Ranking variants of a minibinder against LSm6

The starting design is a 69-residue minibinder with two helices joined by a stretch of loops and a short strand. How it sits on its target, the eukaryotic U6 snRNA-associated Sm-like protein LSm6, is uncertain, because the prediction cannot place it reliably. All structures and binding effects here are computed, not measured.

Target sequence: MPSPSPSPAPDSGAEAAPAKGSPSDFLKHVIGKRVVVRLTSGIDYKGVLTCLDGYMNIALEDCAEWVGGQRRGVYGDAFVRGNNVLYITAA

Starting design: SEEEKKALRKEASELMENFFSEIRKAGAGIPMGNGSSFYLLKEENSEEVKEIFKYYMKRMKKVFKLLLQ

Computed backbone of the complex, before any changes:
Amino acid sequence: MPSPSPSPAPDSGAEAAPAKGSPSDFLKHVIGKRVVVRLTSGIDYKGVLTCLDGYMNIALEDCAEWVGGQRRGVYGDAFVRGNNVLYITAA
Amino acid sequence: SEEEKKALRKEASELMENFFSEIRKAGAGIPMGNGSSFYLLKEENSEEVKEIFKYYMKRMKKVFKLLLQ
């Protein structure tokens, strides 16, 4: 049987991994976990990602505002329209 | 099924739009960035606003639990 692993992707570099997958797939993996949401305004919000929809609208719990690396306030729930989100990362 | 997931995604988007509509009518939120796009629950918010946040957060969590199945 000539089956020389025709799917040779085991050595895909880290470069391919970052370009793989949609932001929505990443966010589904971090639901229920702490994230950092950077707004287009340059403000960061850190909180537990509880929801996102198909338009990147986001809901956070235990939300805190961070400006210039300094915590400016601690809040509760937050809802953010996706058009203001620059990016989201795991905290 | 894909049909169920499509319906759930639609429900999530409707819940989000309804939240934004309800919270704007209640005069709540912080107009940060562009005033209609970021809503942050604060201790000084009215009980009406707090109930709006609780209701929609609870409903969204239920929808997302099913979506992630």

Every edit is to the binder, and each mutant is made from the best design so far and compared with it.

1. S13->R/L68->Y is predicted to be neutral. The edits put a long, positively charged side chain in helix 1 and an aromatic ring near the end of helix 2. The binder has no reliable placement with or without them, so there are no contacts to interpret, and the starting design stays.

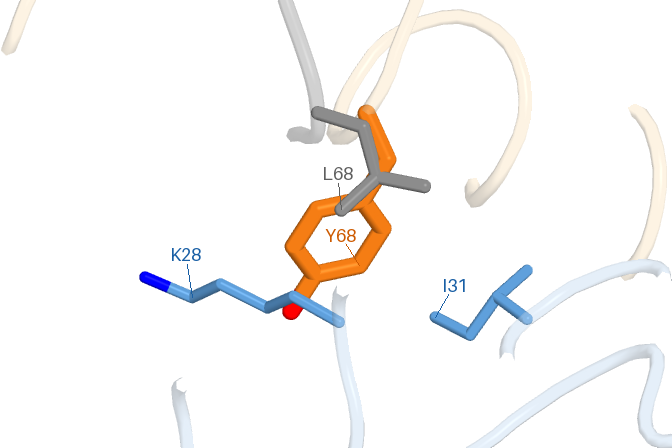
L68->Y near target K28 and I31, with the old side chain in gray, the new one in orange and target residues in blue. The close-ups each come from a single predicted structure, whose polar contacts are dashed; the text counts only contacts that most of the models share.

2. M16->F is predicted to improve binding greatly. The binder now takes up a defined position, with F16 on helix 1 lying against target C51, D53, N57, I58, A59 and F79. These strand residues offer a largely nonpolar patch with polar edges. A broad, rigid ring probably covers it better than flexible methionine does, giving the helix an anchor. This mutant becomes the best design so far.

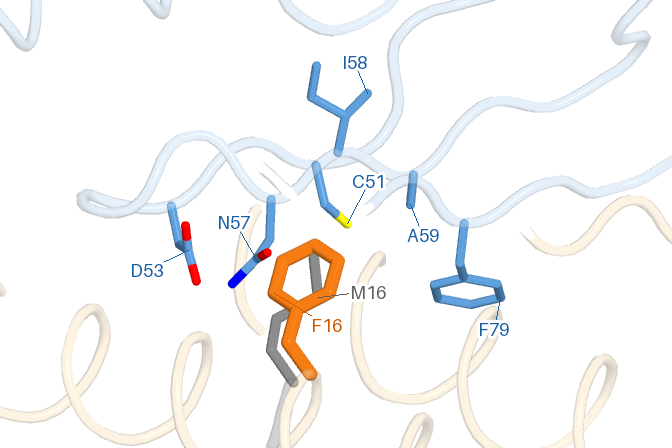
M16->F with target C51, D53, N57, I58, A59 and F79.

3. With F19->A, predicted binding is about the same. This helix 1 position touches target F79 whether it carries a ring or just a methyl group. In the mutant, binder I23, Y39 and Y56 also reach F79, while binder F16 loses it and binder S37 leaves target N84. The neighbours seem to make up for the missing ring. The edit is not carried forward.

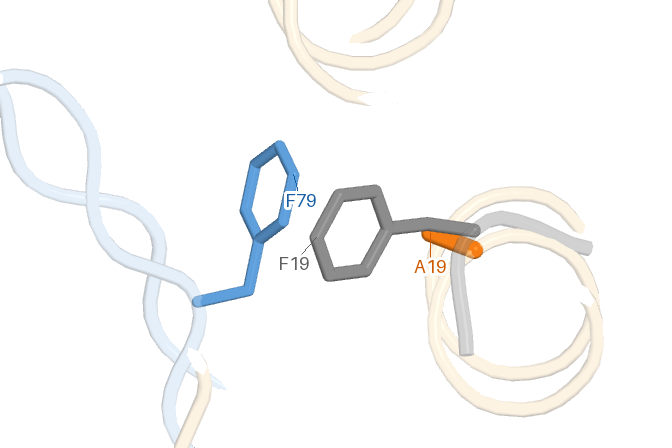
F19->A beside target F79.

4. F16->R is predicted to be strongly deleterious. The ring's contacts with the patch around target C51, I58 and A59 are gone, and the binder can no longer be placed with confidence. Arginine is large, but its charged tip is costly to bury, which probably outweighs any attraction to target D53. F16 stays.

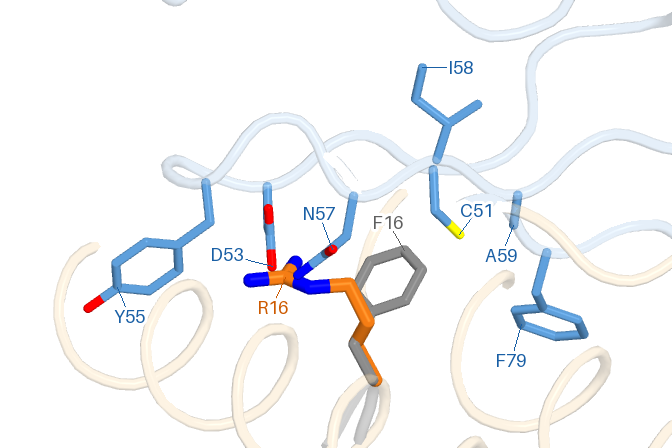
F16->R laid onto the earlier design's pose, with target C51, D53, Y55, N57, I58, A59 and F79.

5. The F38->V mutant is predicted to bind much more tightly. Position 38 lies in the loop just before the binder's strand, and both side chains contact target Y45 and V80. The only added contact is between binder F64 and target T50, so the contacts hardly explain a gain this large. One possibility is that valine, which is beta-branched and favors an extended backbone, suits the entry to the strand. V38 is carried forward.

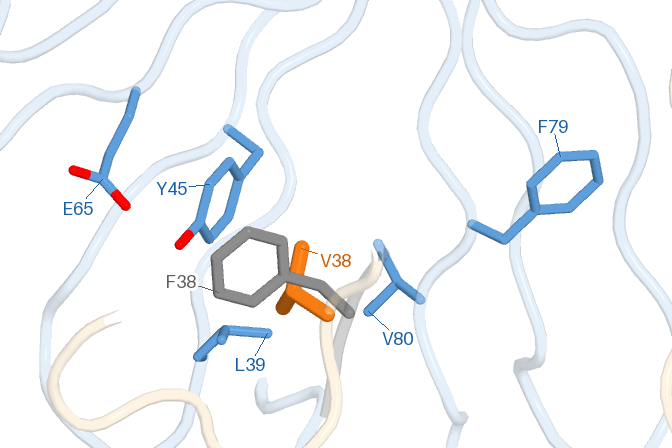
F38->V among target L39, Y45, E65, F79 and V80.

6. N34->A makes no appreciable difference to predicted binding. In this binder loop, asparagine only grazes target S41 and I43. Alanine rests against I43 and its backbone hydrogen-bonds to target Y45, while binder L41 gains a backbone hydrogen bond with target G76. Such additions may largely replace interactions with water, for little net gain. N34 is retained.

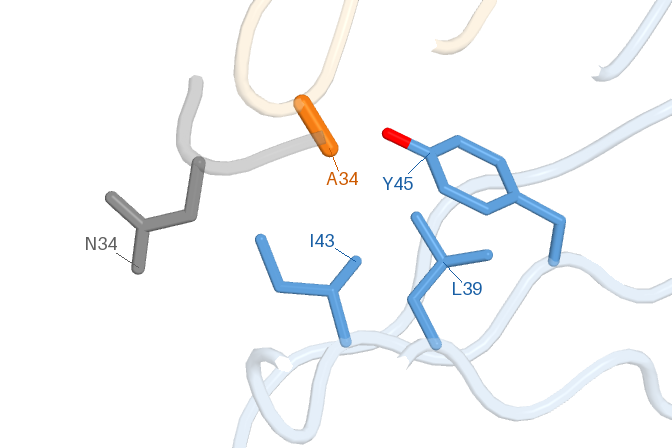
N34->A with target L39, I43 and Y45, the old binder laid onto the new pose.

7. The modelled interface deteriorates sharply with S13->M/F20->N. Both positions are on helix 1, where S13 hydrogen-bonds to target D53 and touches target Y55, and F20 lies against target N57 and R81. Methionine replaces a small hydroxyl-bearing side chain with a bulkier one, asparagine gives up the ring's nonpolar surface, and the binder loses its defined position. Either edit or both could be responsible, and neither is kept.

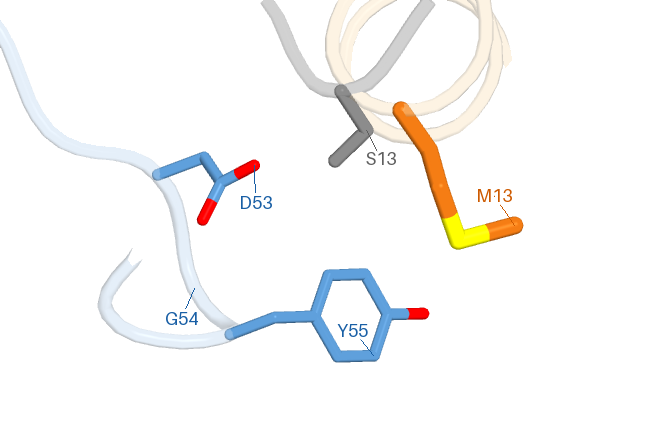
S13->M next to target D53, G54 and Y55.

8. F16->V is predicted to impair binding severely. Of the target patch that phenylalanine covers, valine reaches only F79, and the binder shifts. Binder E17 gains a salt bridge with target R81, and binder F20 and F53 meet target F79 and A78 respectively, but binder S13 loses target D53 and Y55. Being hydrophobic is apparently not enough at position 16: the reach and flat shape of the ring seem to matter too. F16 stays.

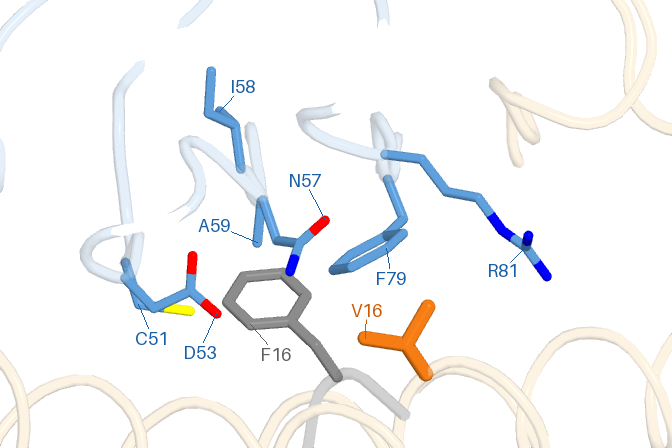
F16->V with target C51, D53, N57, I58, A59, F79 and R81.

9. The charge reversal E17->K is predicted to be neutral. The glutamate on helix 1 only brushes target N57, and lysine finds no lasting partner, which suggests that the position is too peripheral for its charge to matter much. Binder N34 picks up a hydrogen bond to target S41 and contact with target I43, with no overall benefit. The edit is dropped.

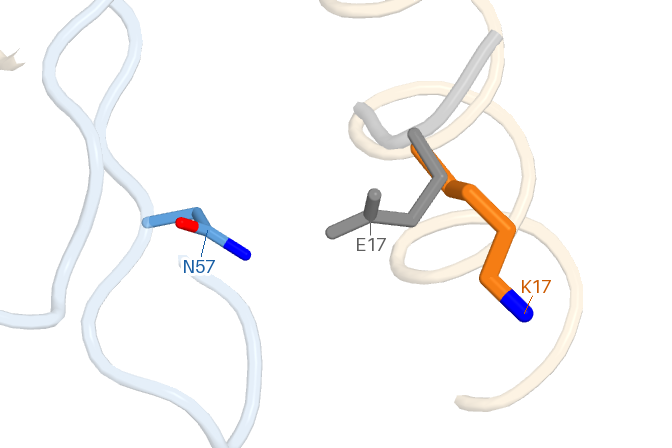
E17->K near target N57.

10. R24->D leaves predicted binding essentially unchanged. On helix 1, arginine puts a positive charge close to target R81, whereas aspartate forms a salt bridge with it. Binder F20 also gains target V80, but binder F64 loses target T50. The charge swap looks attractive, yet salt bridges near solvent often contribute little because both partners are already well hydrated. The best design so far is unchanged.

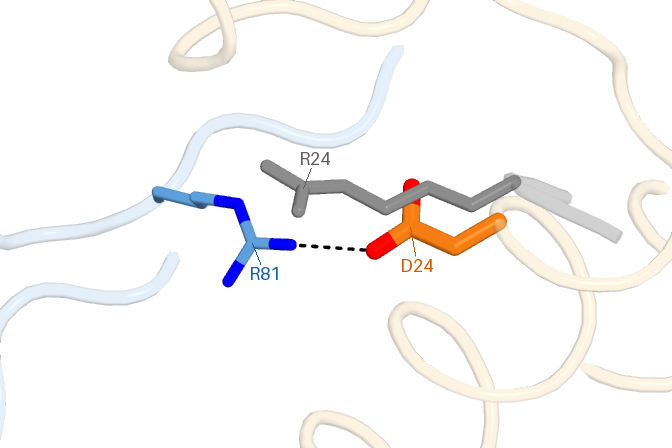
R24->D beside target R81.

11. F64->M is predicted to be beneficial. From helix 2, phenylalanine contacts target L27, L49, T50, C51 and L52. Methionine keeps C51 and otherwise touches only target I31, while binder Y56 gains target F79. The flexible side chain may let helix 2 settle more comfortably, so that fit counts for more than breadth of contact. M64 joins F16 and V38 in the best design so far.

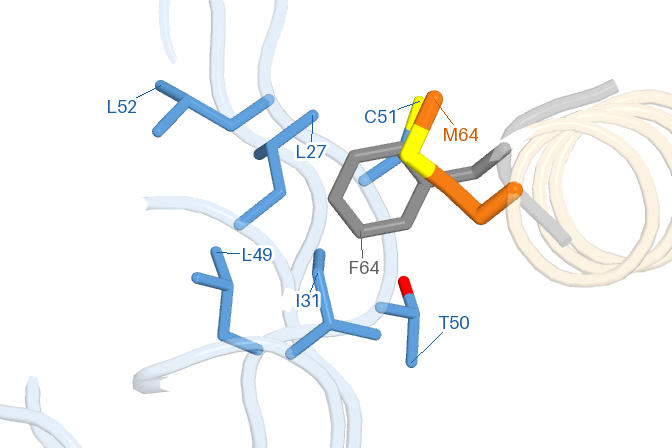
F64->M with target L27, I31, L49, T50, C51 and L52.

12. The F16->K/L40->K mutant is predicted to bind far more weakly. It puts charges at two nonpolar contacts, the helix 1 ring on the patch around target C51 and the strand leucine against target Y45 and Y75. No dependable placement remains. The other substitutions at position 16 suggest that losing the ring could be enough, so the effect of L40->K itself is unknown. Both edits are discarded.

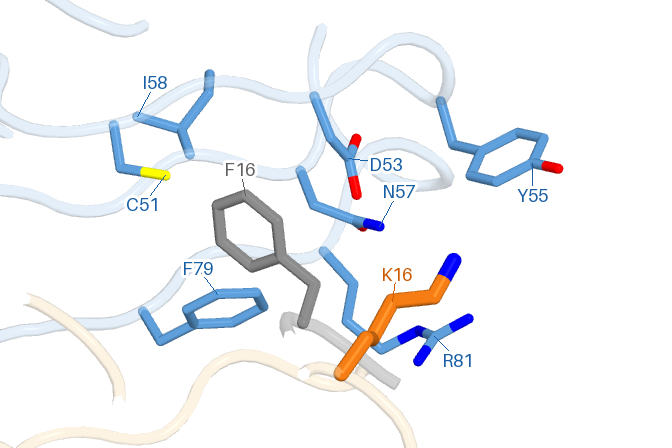
F16->K with target C51, D53, Y55, N57, I58, F79 and R81.

13. F19->A, now alongside V38 and M64, is again predicted to be neutral. Alanine still touches target F79, and binder F20 and I23 join it there, while binder E17 forms a salt bridge with target R81. Against that, binder S13 loses its packing against target D53, and binder K61 its packing against target E61. The changes appear to cancel, and the mutant is set aside.

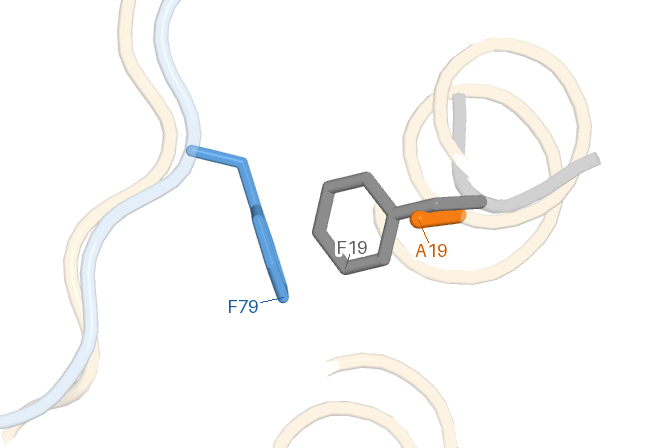
F19->A and target F79.

14. With F19->A/R24->D, the modelled interface improves. A19 keeps contact with target F79, and D24 forms a salt bridge with target R81, where R24 has no consistent partner. Binder F20 and I23 gain F79, and binder M32 meets target L39. Meanwhile binder F16 leaves F79, and binder S37 loses its hydrogen bonds to target R81 and N84. The two edits may cooperate in seating helix 1, since each is predicted to be neutral alone. However, the lone R24->D mutant lacks M64, so the changed background could also matter. Both edits are carried forward.

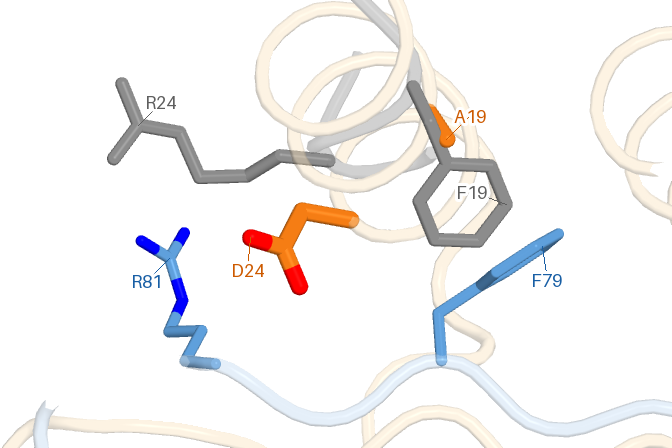
F19->A/R24->D with target F79 and R81.

15. A19->I has little effect on predicted binding. Isoleucine touches target F79 just as alanine does, and binder F16 regains that ring while binder I23 and Y56 lose it. The side chains around F79 seem to trade access to it, which would explain why position 19 tolerates alanine, isoleucine and phenylalanine. A19 stays.

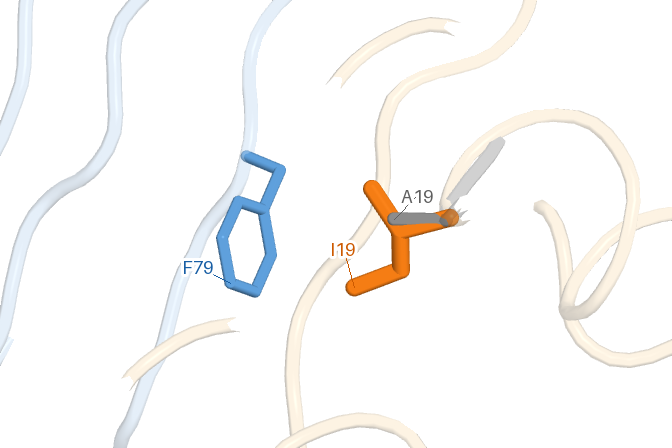
A19->I beside target F79.

16. I23->E is predicted to impair binding greatly. The isoleucine on helix 1 lies against target F79, and with glutamate the binder's position becomes uncertain. The likely reason is that a carboxylate in this nonpolar cluster both removes packing and has to shed water without a compensating partner. The edit is rejected.

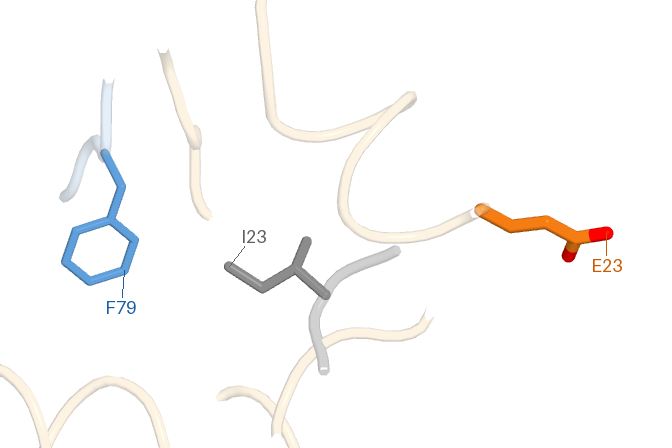
I23->E laid onto the earlier design's pose, with target F79.

The best design overall is mutant 14, which carries M16->F/F19->A/R24->D/F38->V/F64->M. It is predicted to bind far more tightly than the starting design, and its interface is modelled with confidence.

Final sequence: SEEEKKALRKEASELFENAFSEIDKAGAGIPMGNGSSVYLLKEENSEEVKEIFKYYMKRMKKVMKLLLQ

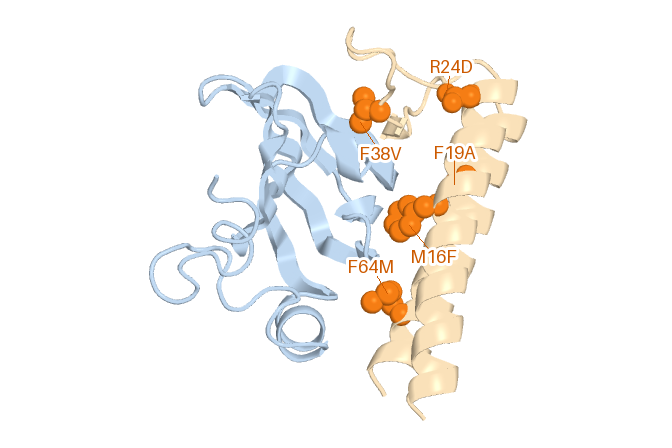
The whole final complex, with the target in pale blue, the binder in pale orange and the side chains that differ from the start as orange spheres.

The predictions favor a binder that covers the nonpolar surface of the target's strands and pairs a strand of its own with them. The clearest preference is for phenylalanine at binder position 16, over target C51, I58 and A59. Methionine, valine and arginine there are all predicted to be far worse. Target F79 is surrounded by binder A19, F20, I23, Y39, F53, Y56, M57 and M60. Within that cluster, position 19 accepts nonpolar side chains of quite different sizes, while position 23 strongly prefers isoleucine to glutamate.

Along the binder's strand, Y39 and L41 make backbone hydrogen bonds with target F79, G76 and D77, and L40 rests on target Y45 and Y75. Valine is favored over phenylalanine just before the strand at position 38, as is methionine at position 64 near target I31 and C51. Polar contacts complete the modelled interface: binder S13 with target D53, binder N34 and S36 with target N84, binder K61 with target E61, and binder D24 with target R81. Their individual value is less certain, and D24 shows a predicted benefit only in the design that also has A19 and M64.

The predictions argue against shrinking F16, putting charge into the nonpolar contacts, or giving up the S13 hydroxyl and F20 ring together. They favor matching each side chain to its own site, since a larger ring or an extra hydrogen bond does not by itself bring better predicted binding.